Biochemist: What surface does this antibody Fv cover? Its target is a bacterial DUF3253 domain-containing protein.

The target sequence is: MSDAAIREAILAAAVARGADKSLCPSEVARALAPEDWRPLMGRVRREAIALAREGRIEVLRKGRPVDPGAEIRGVIRLRIRP

The starting Fv is: VH: EVKLHQSGAELVNPGASVKISCKAPGYTLILRYVEWVKQRPGHGLEWIGEILPLYGKTNYNEKFKDKATFTADTSSNTAYMQLSSLTSDDSAVYYCAKTPILYWGQGTTVTVSS VL: DIELTQSPSSMYASLGERVTITCKASQDIYYSLNWFQQKPGKSPKTLIYHASRLADGVPSRFSGSGSGQDYSLIISSLEFEDMGIYYCLQLSPNMMTFGGGTKLELK

Computed backbone of the complex, before any changes:
Amino acid sequence: MSDAAIREAILAAAVARGADKSLCPSEVARALAPEDWRPLMGRVRREAIALAREGRIEVLRKGRPVDPGAEIRGVIRLRIRP
Amino acid sequence: EVKLHQSGAELVNPGASVKISCKAPGYTLILRYVEWVKQRPGHGLEWIGEILPLYGKTNYNEKFKDKATFTADTSSNTAYMQLSSLTSDDSAVYYCAKTPILYWGQGTTVTVSS
Amino acid sequence: DIELTQSPSSMYASLGERVTITCKASQDIYYSLNWFQQKPGKSPKTLIYHASRLADGVPSRFSGSGSGQDYSLIISSLEFEDMGIYYCLQLSPNMMTFGGGTKLELK
Repeated sequence: MSDAAIREAILAAAVARGADKSLCPSEVARALAPEDWRPLMGRVRREAIALAREGRIEVLRKGRPVDPGAEIRGVIRLRIRP
Repeated sequence: EVKLHQSGAELVNPGASVKISCKAPGYTLILRYVEWVKQRPGHGLEWIGEILPLYGKTNYNEKFKDKATFTADTSSNTAYMQLSSLTSDDSAVYYCAKTPILYWGQGTTVTVSS
Repeated sequence: DIELTQSPSSMYASLGERVTITCKASQDIYYSLNWFQQKPGKSPKTLIYHASRLADGVPSRFSGSGSGQDYSLIISSLEFEDMGIYYCLQLSPNMMTFGGGTKLELK
């Protein structure tokens, strides 16, 4: 599973979910590796933050967008930019 | 690796319009941002703007806001750029590219006759 | 708007040499920098995304590094097929901007 494939999956999932909703990074990991998804969680998080820095998606903390250039700690959700 | 395919070269009169297509057979292009870029000798590369085809959401470089119009056809998985009121300054090679990994189309040459 | 200043504008190098091309942004861009190669009459080919990530199918002699405003593309050992023009570009929420290019020619 390449990092490029993870980036593609994150964006597609966010677009398909719609700008009105968010998704958990685990939804992407489960779609990529249904039987062994937990090991992907760190890579999905890292690639999602990279996409947010590039203006492709938002990273959310407690329902609010956060600065993807800053250090992000804790649970995140993902959303296509409105 | 994604292959983007653009429509063929155009030779057009001043004042006319042209519409360039961009598609990627076997790839769901409408789930990605599609970027449009202009390249002229001596002027480098210029970003025209982007579209997110599934929503029809567009973002234009202010310089091109009155020149370019982006559309998409979700049923055919195709993005389009229309250029209007053509002048010699619009003669260029135009590229589409997609994110999140930038893969580029082969380019479409537009030549505006004098 | 974010400006990218690419250096050098042109250079000559010998086969097997290490080549370094730099791109300086007018503000912090948080690794949102890509590198691509364009050969005469051909479409661009992406080499590096997100400052340091190698695109699929790109030889491992290519690498990227940098942070903040300062980024580099490195070719560890130049090969003949590496001749062409190299560009940096940045992605941000509202725009994409390009460096001026670096023409790489065989010495």

Structural biologist: A largely helical one. The heavy chain, HC, covers target Leu11, Val15 and Ile80, plus the charged Glu8 and Arg56. The light chain, LC, lies around target Arg53 and Glu54. Numbering runs sequentially along each chain. All structures and binding effects here are computed, judged from a model's assessment of the interface rather than measured.

Biochemist: The first trial combines HC Y33F, HC Y55L and LC R53K. What happens?

Structural biologist: HC Tyr33 touches target Leu11, Arg56 and Ile80. HC Tyr55 contacts target Val15 and Ile80 and hydrogen-bonds to the Val15 backbone, while LC Arg53 forms a salt bridge with target Glu47. The predicted effect is strongly negative, leaving no reliable pose. No single substitution can be blamed, and the starting design remains the baseline.

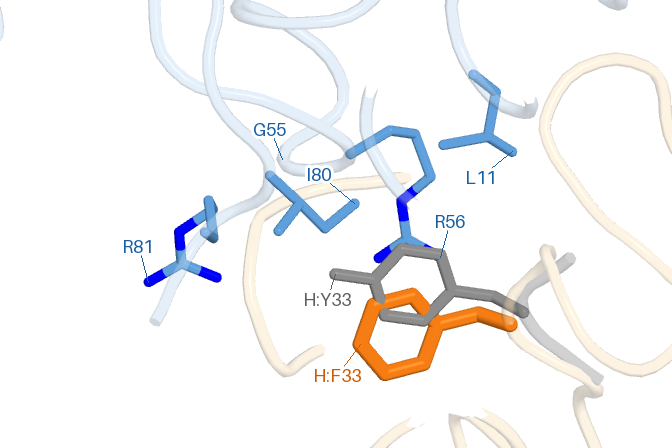
HC Y33F near target Leu11, Arg56 and Ile80, with the old side chain gray, the new one orange and target residues blue. These views use one predicted model apiece and draw its polar contacts as dashes; the text counts only contacts that most of the models share.

Biochemist: What about LC Y30F?

Structural biologist: LC Tyr30, in CDR-L1, rests against target Arg53 and Gly69. Removing its hydroxyl brings a large predicted loss. The Fv's placement becomes uncertain, which those contacts don't explain.

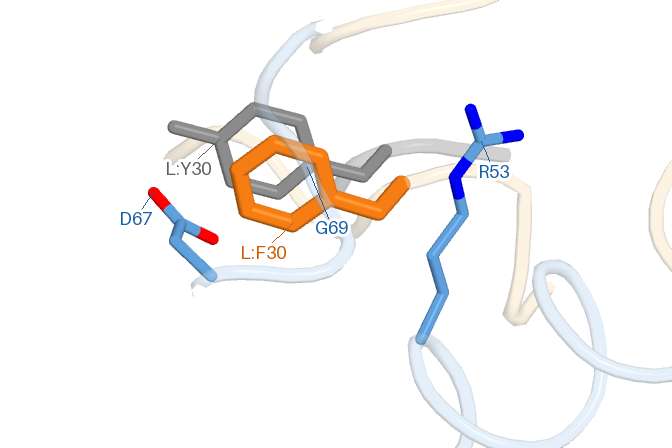
LC Y30F beside target Arg53, Asp67 and Gly69.

Biochemist: And LC D56F, in CDR-L2?

Structural biologist: The aspartate only grazes target Ser2 and Ala4. The substitution is predicted to destabilize the complex severely. No dependable pose emerges, though a large hydrophobic ring may be ill suited to this peripheral spot.

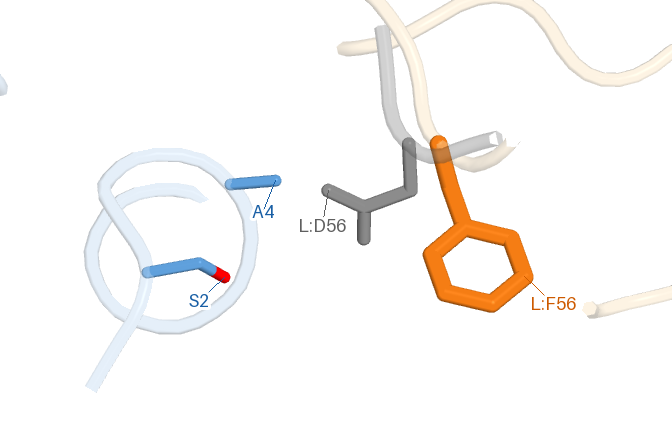
LC D56F near target Ser2 and Ala4.

Biochemist: How does LC Y30E fare?

Structural biologist: It replaces the ring lying against target Arg53 and Gly69 with an acid. The predicted effect is sharply negative, and the binding mode is unresolved. A nearby arginine apparently doesn't guarantee a useful salt bridge.

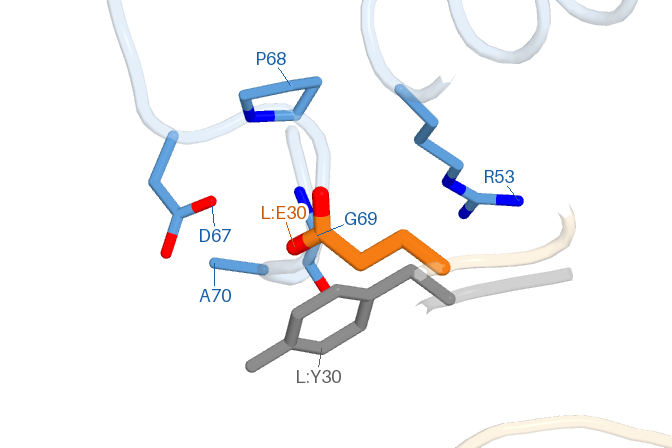
LC Y30E with target Arg53 and the stretch from Asp67 to Ala70.

Biochemist: What does HC R32M do?

Structural biologist: HC Arg32, in CDR-H1, makes a salt bridge with target Glu8 and touches Leu11. Methionine gives a predicted gain and enters the baseline. It nestles against target Glu8, Leu11 and Ala12, and HC Tyr27 adds packing against Glu8. A flexible nonpolar chain probably suits this patch of helix, and HC Lys98 offers that glutamate another charged partner.

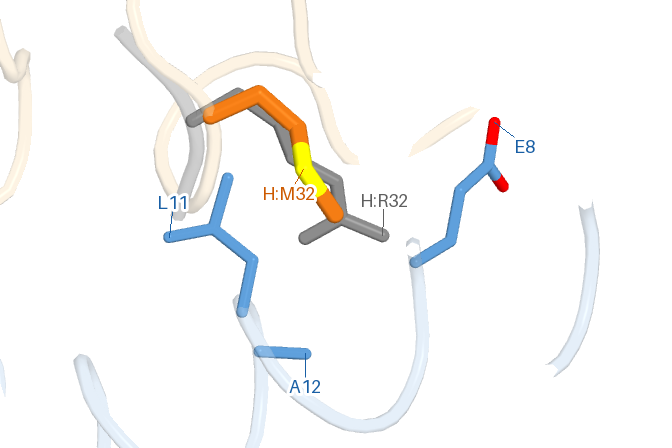
HC R32M against target Glu8, Leu11 and Ala12.

Biochemist: On that baseline, what about HC L54K?

Structural biologist: This CDR-H2 leucine leans on target Val15. Predicted binding is essentially unchanged, so leucine stays. Lysine still reaches Val15, presumably through its hydrocarbon stem, although HC Tyr55 loses packing with target Ile80, and LC Ser32 with target Glu54.

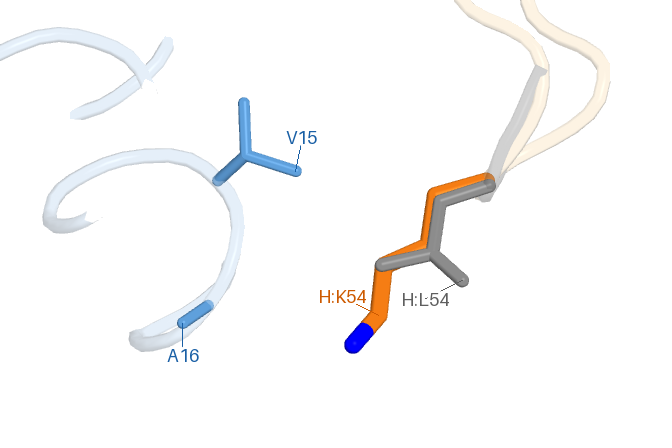
HC L54K beside target Val15 and Ala16.

Biochemist: And next door, HC Y55D?

Structural biologist: The tyrosine bonds to the backbone of target Val15 and covers Val15 and Ile80. The predicted loss is large, with no trustworthy pose. A short, charged side chain is probably a poor cover for that hydrophobic surface.

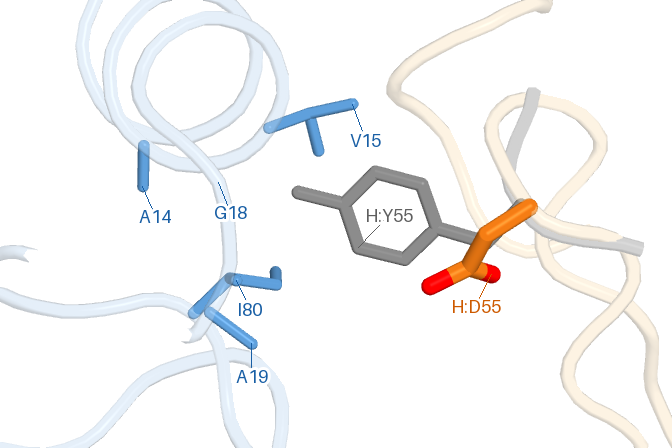
HC Y55D near target Val15, Gly18, Ala19 and Ile80.

Biochemist: What does a positive charge do in LC Y30K?

Structural biologist: Lysine replaces the ring on target Arg53 and Gly69, and is predicted to destabilize the complex greatly. There is no clear pose to inspect. Repulsion from that arginine is conceivable, but glutamate also fared badly, so the sign of the charge cannot be the whole story.

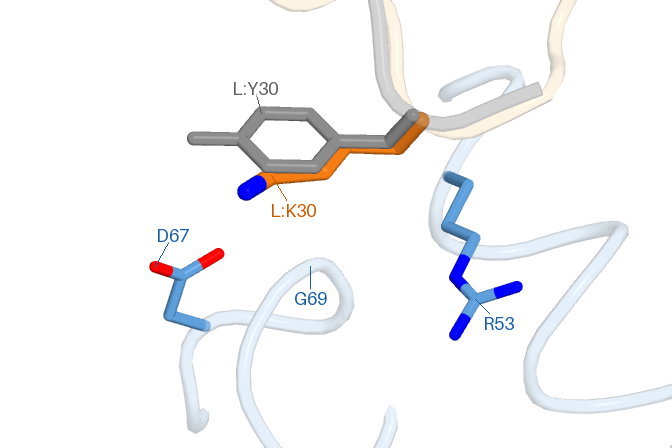
LC Y30K near target Arg53, Asp67 and Gly69.

Biochemist: How does LC Y30F behave with HC Met32 present?

Structural biologist: The tyrosine still touches target Arg53 and Gly69. This time the predicted effect is neutral, and the baseline stands. Phenylalanine keeps both contacts, and HC Thr99 gains a hydrogen bond to target Arg56. The hydroxyl looks dispensable here, so the earlier loss seems to depend on the surrounding sequence.

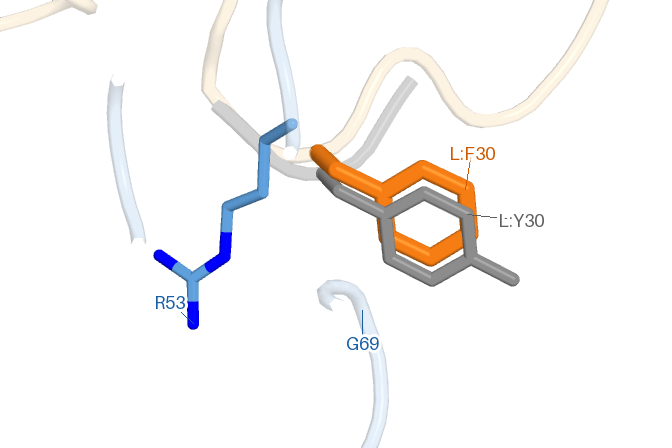
LC Y30F with target Arg53 and Gly69.

Biochemist: And LC Y30T?

Structural biologist: That trades the same ring, on target Arg53 and Gly69, for a small polar group. The predicted effect is positive, making this the baseline. Threonine hydrogen-bonds to the backbone of target Arg53, which may be why a short, uncharged residue does well. Elsewhere, HC Leu31 reaches target Ala16 and HC Tyr55 reaches target Pro82. Meanwhile HC Tyr33 loses target Leu11, HC Leu52 loses target Ile80, and HC Lys57 gives up its bond to the Pro82 backbone.

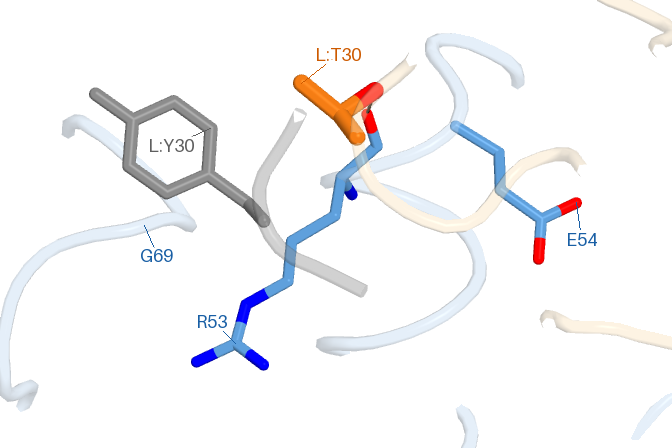
LC Y30T near target Arg53, Glu54 and Gly69.

Biochemist: What happens with LC S32A, in the same loop?

Structural biologist: The serine sits against target Glu54. Alanine brings a predicted loss and isn't kept. It preserves that contact, and new ones appear, including LC Tyr31 on target Arg53. However, LC Thr30 loses its hydrogen bond, and the recently gained packing on target Ala16 and Pro82 disappears. The serine hydroxyl may help position the loop.

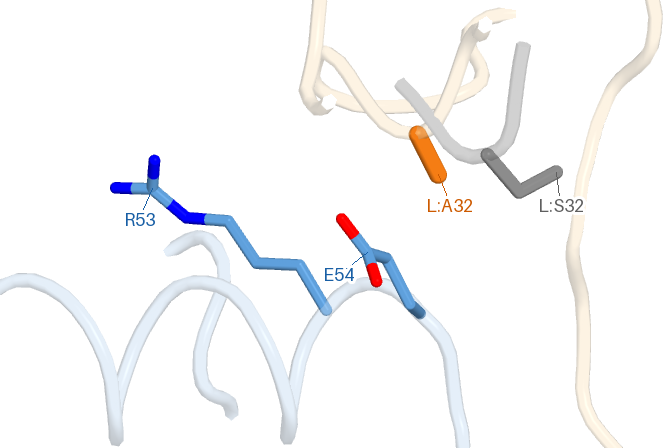
LC S32A beside target Arg53 and Glu54.

Biochemist: And LC S92G, in CDR-L3?

Structural biologist: This serine just brushes target Glu54. Predicted stability hardly moves, so the baseline keeps serine. Glycine makes only a glancing contact with target Arg56, suggesting that neither residue contributes much in this setting.

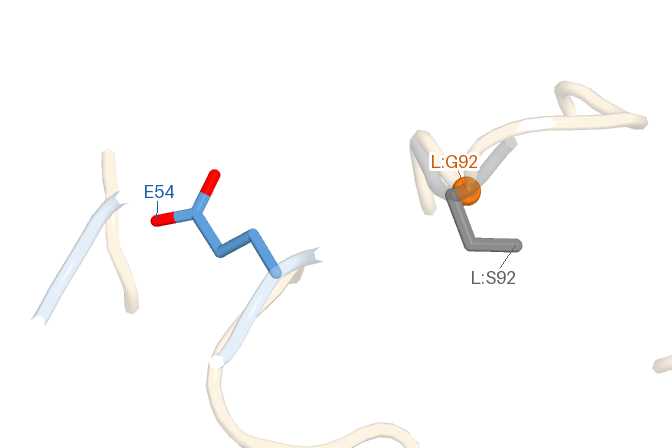
LC S92G near target Glu54.

Biochemist: What if LC S92G comes together with HC L52I and HC P100V?

Structural biologist: LC Ser92 skims target Glu54, and HC Leu52 touches target Val15. HC Pro100, in CDR-H3, lies against target Arg7, Glu8 and Leu11, its backbone hydrogen-bonding to Arg7. The combination is predicted to stabilize the complex, and all three join the baseline.

HC Ile52 stays on target Val15, while HC Val100 now meets target Arg56. The LC Gly92 backbone bonds to that arginine, and HC Tyr33 bonds to the arginine's backbone and contacts target Ile80. Some contacts go, including the bond from HC Tyr27 to target Glu8. Freer loop backbones may let the Fv close around Arg56, but no substitution earns individual credit, and the glycine alone was neutral.

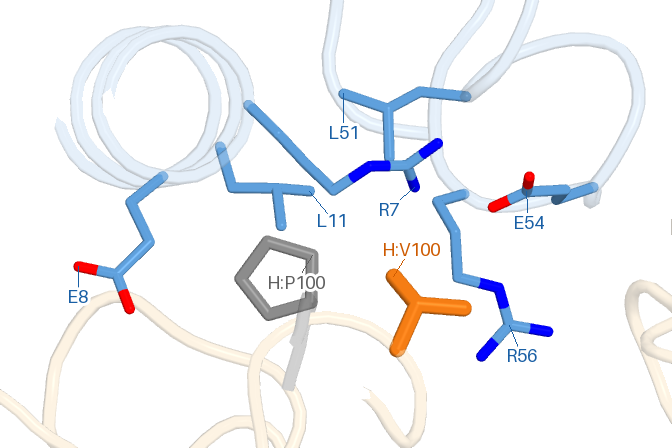
HC P100V among target Arg7, Glu8, Leu11 and Arg56.

Biochemist: What does LC R53N do?

Structural biologist: This CDR-L2 arginine pairs with target Glu47 and touches Arg46, while sitting close to the positive charges of target Arg7 and Arg46. The predicted effect is strongly negative, without a credible pose. Losing the salt bridge and the long reach probably outweighs any relief from repulsion. Lysine appeared only in a combined trial, so whether charge alone suffices is unknown.

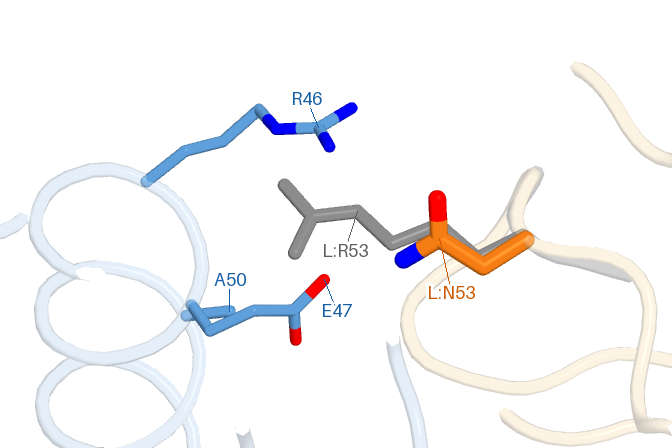
LC R53N near target Arg46, Glu47 and Ala50.

Biochemist: How about HC L54F, HC V100P and LC Y49H together?

Structural biologist: HC Leu54 contacts target Val15, HC Val100 contacts target Arg56, and the framework residue LC Tyr49 lies against target Arg7. The result is a large predicted loss, so the baseline holds. The Fv cannot be placed reliably. Extra bulk, a stiffer loop or a smaller ring could each matter, and this trial doesn't separate them.

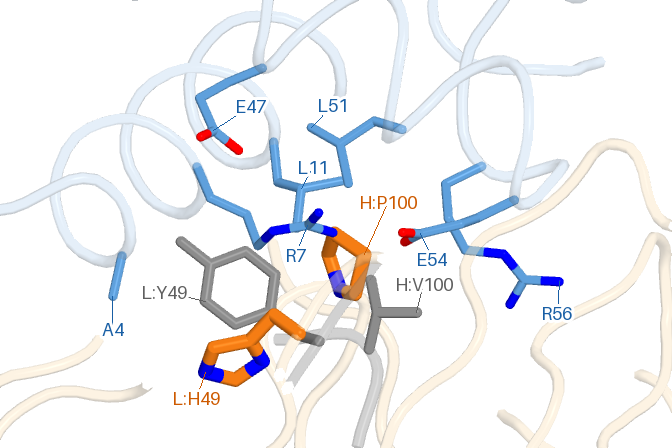
HC V100P and LC Y49H with target residues including Arg7, Leu11 and Arg56.

Biochemist: Which design comes out best overall?

Structural biologist: The one carrying HC R32M, L52I and P100V with LC Y30T and S92G. It shows a large predicted gain over the start, with a confidently modelled interface.

Its sequence is: VH: EVKLHQSGAELVNPGASVKISCKAPGYTLILMYVEWVKQRPGHGLEWIGEIIPLYGKTNYNEKFKDKATFTADTSSNTAYMQLSSLTSDDSAVYYCAKTVILYWGQGTTVTVSS VL: DIELTQSPSSMYASLGERVTITCKASQDITYSLNWFQQKPGKSPKTLIYHASRLADGVPSRFSGSGSGQDYSLIISSLEFEDMGIYYCLQLGPNMMTFGGGTKLELK

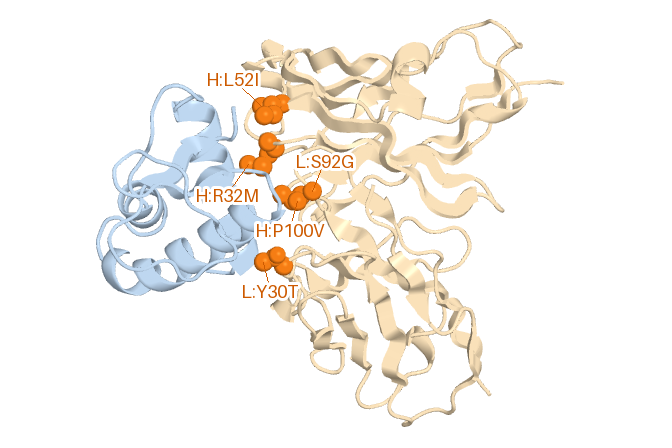
The whole final complex, with the target pale blue, the binder pale orange and side chains that differ from the start as orange spheres.

Biochemist: So what does this target want from a binder?

Structural biologist: The predictions favor nonpolar and aromatic cover for target Leu11, Ala12, Val15 and Ile80, supplied by HC Leu31, Met32, Tyr33, Ile52, Leu54 and Tyr55. They also favor enclosing target Arg56, with salt bridges from HC Glu35 and Glu50, packing from HC Val100, and backbone bonds from LC Gly92 and Pro93. Target Glu8 and Glu47 take positive partners, HC Lys98 and LC Arg53. Several of these positions were never varied alone, so their roles rest on modelled contacts. Near the backbone of target Arg53, small hydroxyl-bearing residues do best: LC Thr30 and Ser32.

The predictions argue against a charge at LC 30, alanine at LC 32, a short neutral residue at LC 53, a bulky ring at LC 56 and an acid at HC 55.